A protein surface that mixes greasy side chains with charged and polar ones poses an awkward problem. A binder has to shield the nonpolar parts from water without burying a charge or hydrogen-bonding group that has no partner. Here that surface belongs to an AraC-type DNA-binding protein from Algoriphagus, possibly a single domain of it, and the binder is a helical miniprotein of 70 residues.

Target sequence: MLLLGDRGNSTLRPQKPIDTETEFICSHISEVVKEQKLFLTQRYSINDLSKDTGIPVYKISRAINSCNQTNFNQWINQFRIEEFQVLIEQGYQDQLTLDVIAEKCGFSNRATFISAFKKVKGVTPGVYIKNQMTPIS

Starting binder: SPEEEEIERIRAELKRISALLKSGKKLSREDLEKIMRFAEAAAKMEPLGIMGLAVQYAVRKLMREQEAAQ

Here is the predicted structure of the unmutated complex.
């Protein structure tokens, strides 16, 4: 009779190493998206990223799944949420509604924005903004 | 095979170069040009194409960043 570690339990065993090509793809697509701010384009698709990088869609999808444990839509939305935070820190909510700011960050609808924001930050955008003026105790 | 071994040597070198380009170190124009030529050659080899293109992009990005810092 053997301990749990010998049963191939996926929770306790190391994941297989990501191959070198996939590691290059992960780093490269993240840098391209961040540098060129491609996330600001509404409805920016995995097909668009494939065209912009010359990398086949299936390799992009595999890389995002392997390196970030997510899919393309959630992955691109994380960049959009990071941009939203930058704009809030710069005070843009003093001049624009949150929906307008989210739209400028590349979100095409409110429900997607709120869902993505909660997934990344753990709270709604409204709660987040209120809390940035008062430390969480 | 000798060809597979050569491809693996180039793959390893691209990995080392990628880490160097991401290190934050300033590299001379001469070194960046040498890396660019290496990456261009690698990009023409079928199993190295994507990695070669990625290194070319990283070199161009670093050249722009270093030029802007002057």
């Amino acid at each position: 009779m053997l301990l749990l570690g010998d049963r191939g339990n996926s929770t306790l065993r190391p994941q297989k190493p990501i191959d070198t090509e996939t590691e290059f793809i992960c780093s490269h697509i993240s840098e391209v998206v961040k540098e060129q701010k491609l996330f600001l384009t509404q409805r920016y698709s995995i097909n668009d990223l494939s065209k912009d990088t010359g990398i086949p869609v299936y390799k992009i999808s595999r890389a995002i799944n392997s390196c970030n444990q997510t899919n393309f839509n959630q992955w691109i939305n994380q960049f959009r949420i990071e941009e939203f935070q930058v704009l809030i820190e710069q005070g843009y909510q003093d001049q624009l509604t949150l929906d307008v700011i989210a739209e400028k960050c590349g979100f095409s609808n409110r429900a997607t924005f709120i869902s993505a924001f909660k997934k990344v930050k753990g709270v709604t955008p409204g709660v987040y903004i209120k809390n940035q003026m008062t430390p969480i105790s | 095979s000798p060809e597979e071994e050569e491809i693996e040597r180039i793959r390893a070198e691209l990995k080392r170069i990628s880490a160097l380009l991401k290190s934050g170190k300033k590299l001379s124009r001469e070194d960046l040009e040498k890396i660019m030529r290496f990456a261009e050659a690698a990009a023409k080899m079928e199993p190295l194409g994507i990695m070669g293109l990625a290194v070319q992009y990283a070199v161009r990005k670093l050249m722009r960043e270093q030029e802007a810092a002057q």

Every structure and every shift in binding described here is computed, and none has been checked by experiment. Each trial applies swaps to the parent sequence, the best design so far. The first parent has no reliably placed pose on the target.

## Trial 1: A54R + Y57L

Ala54 and Tyr57, in the binder's third helix, have no assignable partners. With arginine and leucine in their places, predicted affinity falls. The variant also lacks a dependable pose, so contacts offer no explanation, and the parent stays.

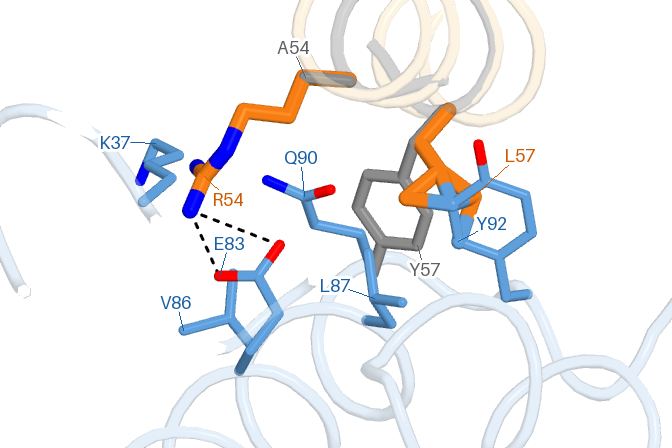
A54R + Y57L near target Glu83, Leu87 and Tyr92, with the old binder laid onto the new pose, old side chains gray, new ones orange and target residues blue. Throughout, dashed lines are the polar contacts of just the one model drawn; the description keeps to bonds found in a majority of the models.

## Trial 2: L14I + K61F

Binder Leu14, in the first helix, gains a branch nearer the backbone, and Lys61, in the third, becomes aromatic. Neither has known contacts. The pair is predicted to destabilize the complex and is dropped, with the docking still unresolved.

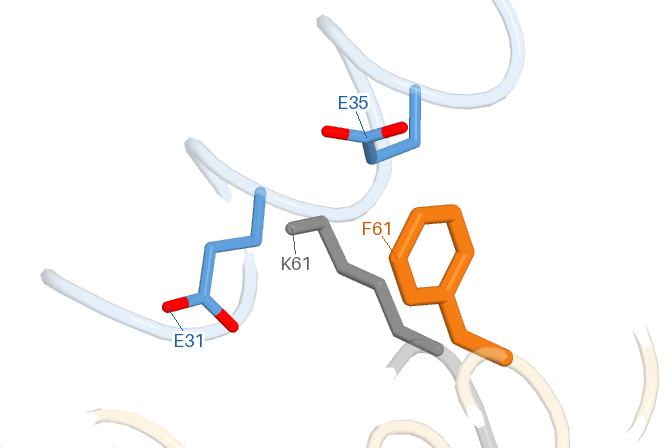
K61F with target Glu31 and Glu35.

## Trial 3: K15L + K61H

These swaps replace positively charged lysines in the binder's first and third helices, both without established partners. Computed binding goes down. No trustworthy pose shows why, and the lysines stay.

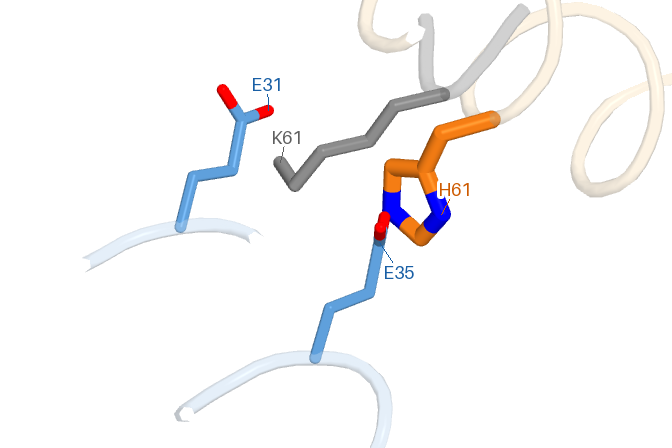
K61H with target Glu31 and Glu35.

## Trial 4: M51Q + K61Q

Neutral, polar glutamine replaces binder Met51 and Lys61, third-helix residues with no defined contacts. The change is predicted to be harmful and is discarded. Placement remains uncertain, so the cost cannot be pinned on either swap.

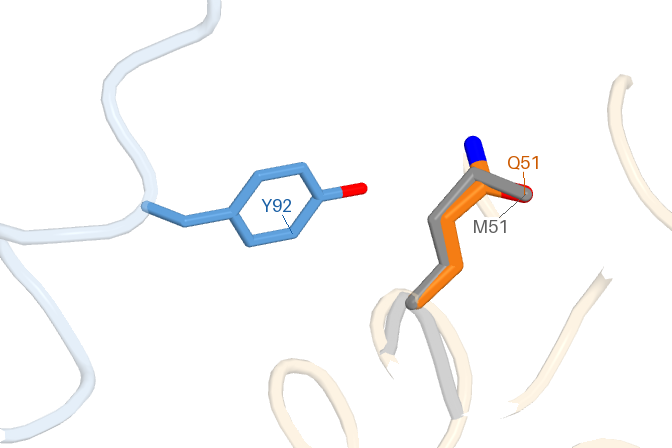
M51Q near target Tyr92, with the old binder laid onto the new pose.

## Trial 5: K22F + I50V

Binder Lys22, in the first helix, becomes aromatic, while Ile50, in the third, loses a methyl group. What they touch in the parent is unknown. Predicted affinity falls, no clear interface appears, and the parent is kept.

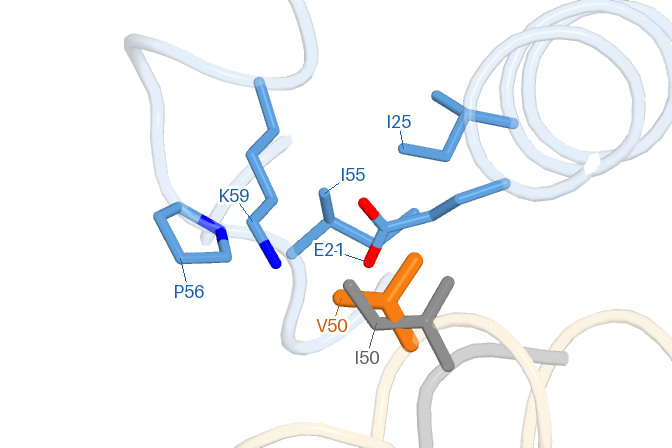
I50V with target Ile25, Ile55 and Lys59.

## Trial 6: Y57T + R64K

In the binder's third helix, still unplaced on the target, Tyr57 gives up its ring and Arg64 takes a different positive group. Together the swaps are predicted to destabilize the complex. The variant's pose is too doubtful to interpret, and it is set aside.

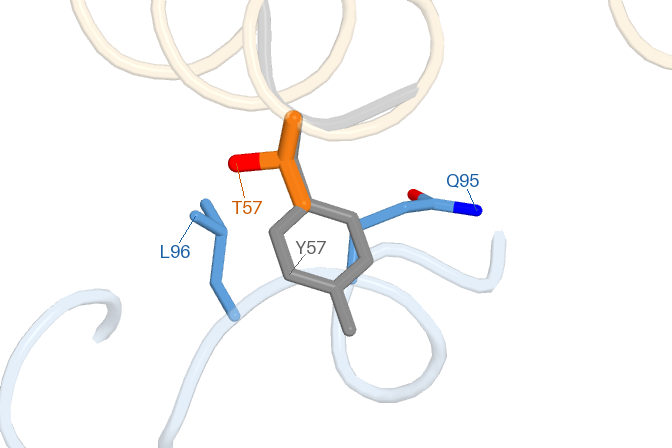
Y57T near target Gln95 and Leu96, with the old binder laid onto the new pose.

## Trial 7: K22E + A54P

The charge at binder Lys22 is reversed and Ala54 becomes proline; neither has an identified partner. Computed binding goes down, so both are dropped. Proline may disrupt the third helix, though there is no firm pose to support that reading.

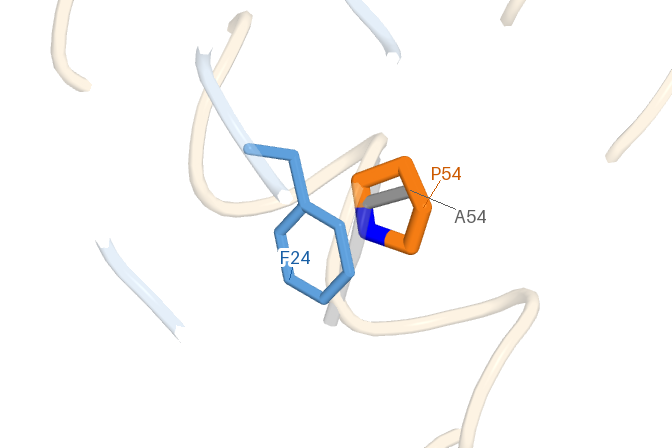
A54P near target Phe24, with the old binder laid onto the new pose.

## Trial 8: K15F + A54L

Larger hydrophobic side chains replace binder Lys15 and Ala54, whose contacts are undetermined. This combination is predicted to be harmful and is not kept. The docking stays ambiguous, so added nonpolar surface does not by itself secure a pose.

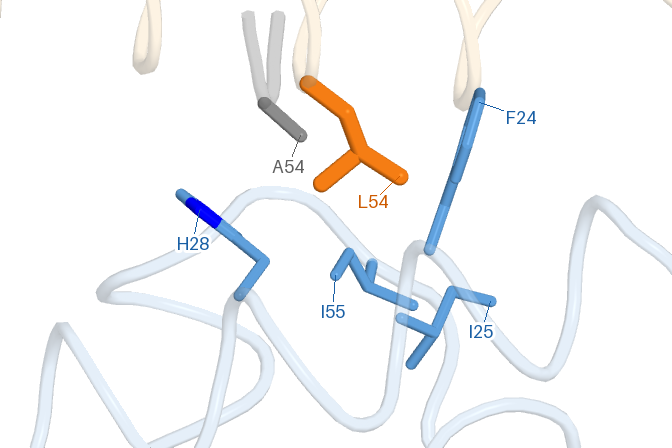
A54L with target Phe24, Ile25, His28 and Ile55.

## Trial 9: S18Q + A54I

Binder Ser18, in the first helix, and Ala54, in the third, are small residues without assigned contacts. They become glutamine and isoleucine. Predicted affinity rises sharply, and this variant becomes the parent sequence.

The binder now has a well-defined pose. Its Gln18 rests against target Phe24, and its Ile54 nestles against target Phe24, Ile25 and His28. The longer side chains probably let both helices close around the exposed phenylalanine ring, with isoleucine covering the neighboring nonpolar surface. Because the swaps arrive together, neither can take sole credit.

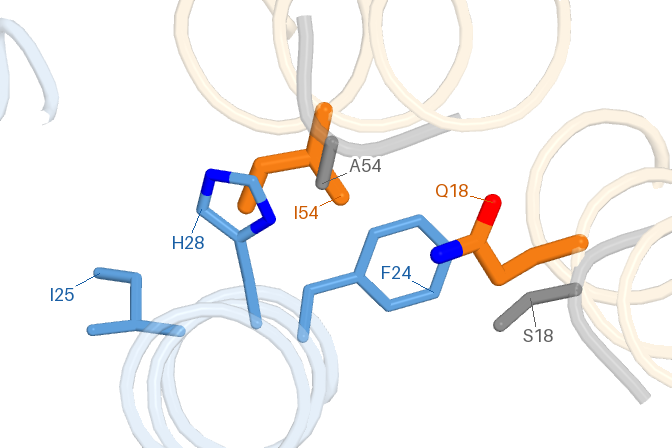
S18Q + A54I with target Phe24, Ile25 and His28.

## Trial 10: E6K + Q66L

Binder Glu6, early in the first helix, and Gln66, late in the third, make no lasting contact with the target. Changing them to lysine and leucine is predicted to be harmless, with binding about level. The new residues also stay clear of the target, which likely explains the indifference. The parent is unchanged.

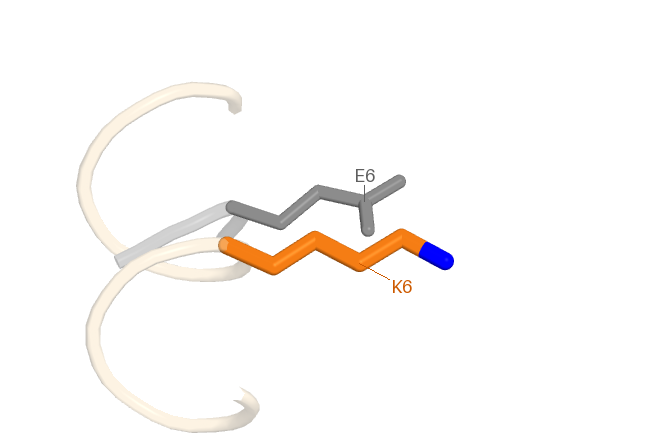
E6K, with no target residue close enough to be drawn.

## Trial 11: L53R + Q66L

Arginine replaces binder Leu53 in the third helix, and leucine again replaces Gln66. Neither old residue regularly touches the target. The pair is predicted to stabilize the complex, and both swaps enter the parent sequence.

Binder Arg53 forms a hydrogen bond to the backbone of target Gly54, in a loop, while Leu66 remains unengaged. Arginine is long and can donate to an exposed carbonyl, which leucine cannot do. It is the likelier source of the gain, since Q66L was part of the neutral pair in trial 10, although L53R is not tested alone.

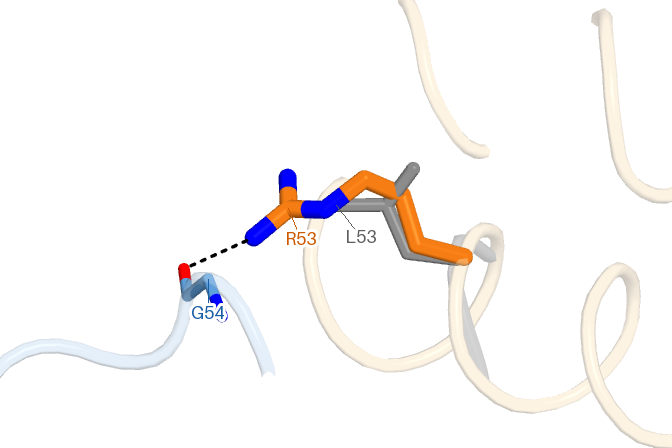
L53R with target Gly54.

## Trial 12: L14H + V55A

Binder Leu14 lies against target Phe24, and Val55, in the third helix, just grazes the same ring. With histidine and alanine there, computed binding goes down steeply, and the parent stays. The variant has no dependable pose. A more polar residue and a smaller one plausibly weaken the hydrophobic cover over Phe24, and may also loosen the binder's own core.

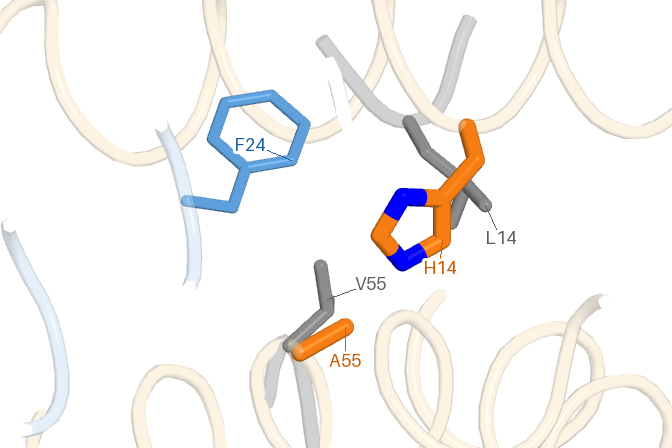
L14H + V55A with target Phe24.

## Trial 13: I54A + L66E

Binder Ile54, which contacts target Phe24, Ile25 and His28, returns to alanine, while the unengaged Leu66 becomes glutamate. Predicted affinity falls, and the swaps are not kept.

A defined pose survives, but Ala54 reaches only target His28, and Glu66 finds no partner. Binder Lys22 loses its hydrogen bond to target Ser27, and binder Ile50 parts from target Lys59. Meanwhile binder Tyr57 and Lys61 settle against target Glu31, and binder Arg64 gains a salt bridge to target Glu35. These additions apparently fail to repay the lost packing at the center. Ile54 thus seems valuable, yet this background can dock without it.

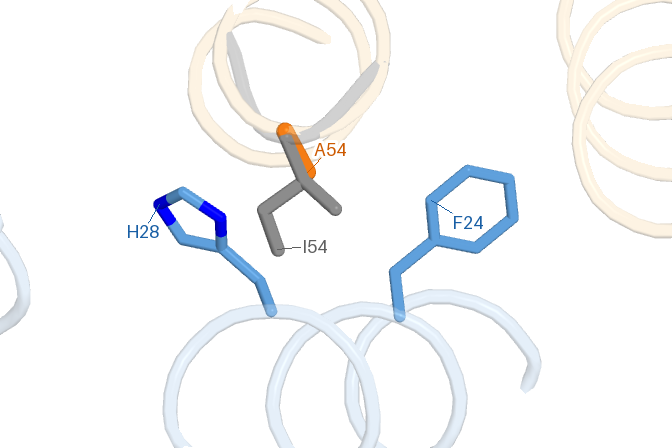
I54A with target Phe24 and His28, with the old binder laid onto the new pose.

## Trial 14: L14D + I54V

Binder Leu14, on target Phe24, becomes aspartate, and Ile54, on target Phe24, Ile25 and His28, shortens to valine. The swaps are predicted to destabilize the complex severely and are rejected. No reliable pose remains. Since even alanine at binder position 54 allows docking in trial 13, suspicion falls mainly on Asp14, whose charge would be costly to bury beside an aromatic ring.

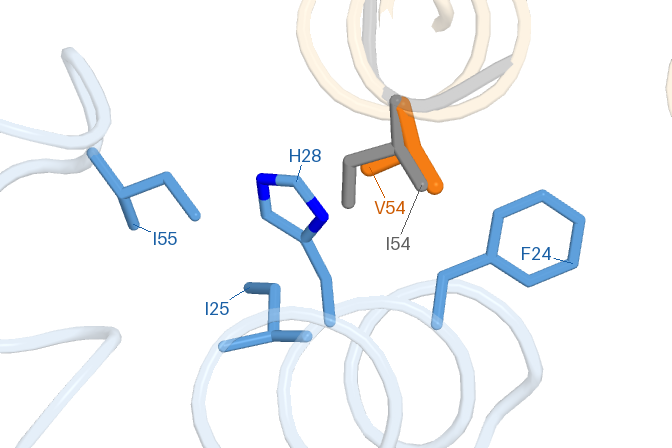
I54V with target Phe24, Ile25, His28 and Ile55, with the variant laid onto the earlier design's pose.

## Trial 15: P47A + R53E

Binder Pro47, in the loop before the third helix, brushes target Glu21, and Arg53 hydrogen-bonds to the backbone of target Gly54. Substituting alanine and glutamate is predicted to be very harmful, so the parent stands.

The pose becomes uncertain. Losing the hydrogen bond cannot be the whole reason, because the binder docks with leucine at position 53. Glutamate may be repelled by backbone oxygens in the target loop, or removing proline may relax a useful turn in the binder.

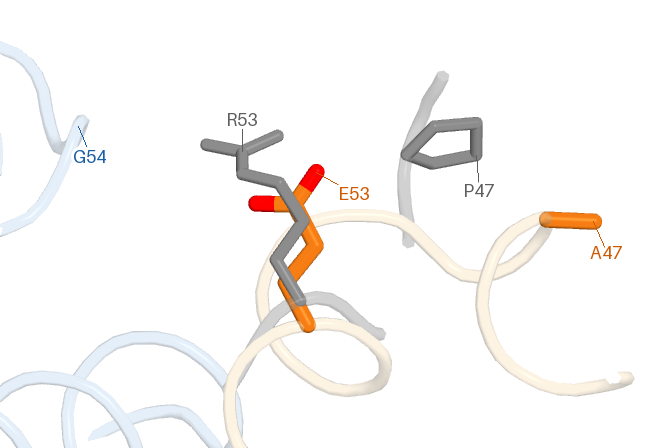
P47A + R53E with target Gly54.

## Trial 16: Y57Q + K61Y

Binder Tyr57 sits against target His28 and Val32. Binder Lys61 forms salt bridges with target Glu31 and Glu35 and also lies along Glu35. When they become glutamine and tyrosine, predicted affinity falls a long way, and the variant is dropped.

Its placement is unresolved. Glutamine probably cannot replace the broad face of the ring, and tyrosine at position 61 offers the glutamates no countercharge.

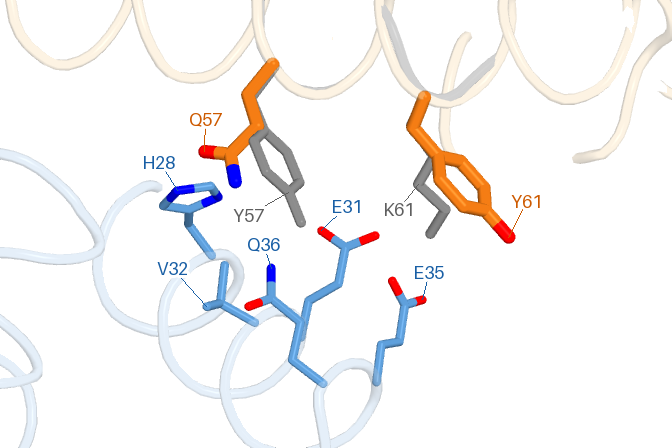
Y57Q + K61Y with target His28, Glu31, Val32 and Glu35, with the variant laid onto the earlier design's pose.

## Trial 17: L14A + M51H

Binder Leu14 covers part of target Phe24, while Met51 stretches across target Thr20, Glu21 and Phe24. Alanine and histidine replace them. Computed binding goes down heavily, leaving the parent in place, and the variant cannot be positioned with any certainty. Alanine likely leaves a gap, and a rigid, polar histidine may fit poorly where flexible methionine follows the surface.

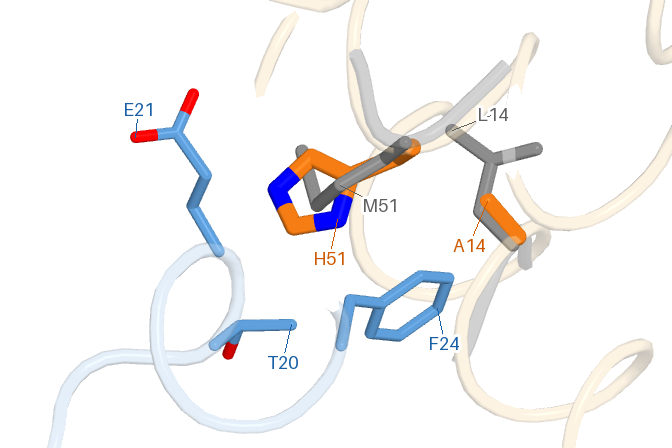
L14A + M51H with target Thr20, Glu21 and Phe24, with the variant laid onto the earlier design's pose.

## Trial 18: Y57N + K61S

Short polar residues replace binder Tyr57, which meets target His28 and Val32, and Lys61, which pairs with target Glu31 and Glu35. The change is predicted to destabilize the complex greatly and is not kept. The defined pose disappears. As in trial 16, ring and positive charge are removed together, so their separate importance is unknown.

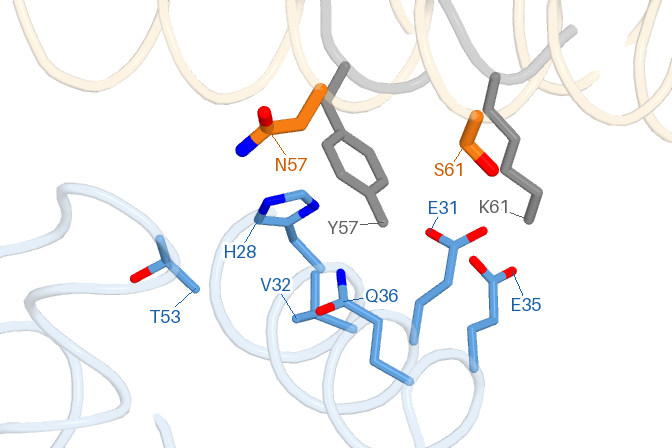
Y57N + K61S with target His28, Glu31, Val32 and Glu35, with the variant laid onto the earlier design's pose.

## What this target wants

The best design comes from trial 11 and carries S18Q + L53R + A54I + Q66L. Its modelled interface is well defined, and its predicted affinity is far above that of the start.

Final binder: SPEEEEIERIRAELKRIQALLKSGKKLSREDLEKIMRFAEAAAKMEPLGIMGRIVQYAVRKLMRELEAAQ

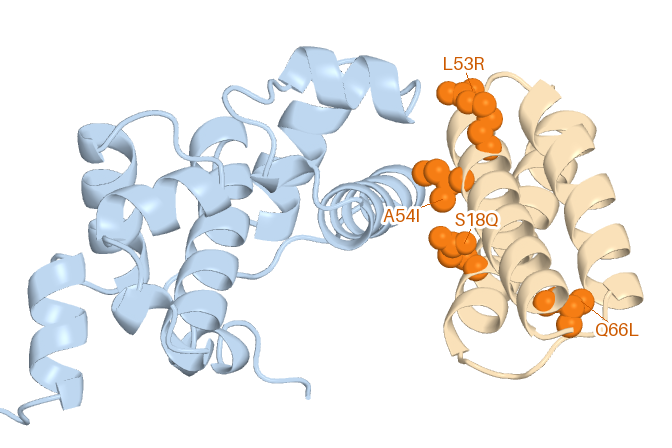
The whole final complex, with the target pale blue, the binder pale orange and side chains that differ from the start as orange spheres.

The predictions favor a snug, uncharged enclosure for target Phe24, built from binder Leu14, Gln18, Met51 and Ile54. Positions 14 and 51 appear to need sizable nonpolar side chains, and position 54 suits isoleucine, which also reaches target Ile25 and His28. Binder Ile50 extends this patch over target Ile25, Ile55 and Lys59, and the aromatic Tyr57 continues it over target His28 and Val32.

Around the edge, the models favor long polar side chains on the binder: Arg53 for the backbone of target Gly54, Lys22 for target Ser27, and a positive Lys61 for target Glu31 and Glu35. Binder Arg11 and Lys15 rest against target Thr20, while positions 6 and 66 seem to matter little.

With the caution that every swap was tested in a pair, the predictions argue against small, charged or polar replacements at binder position 14, shrinking position 54, an acid at 53, and stripping the ring and charge from 57 and 61.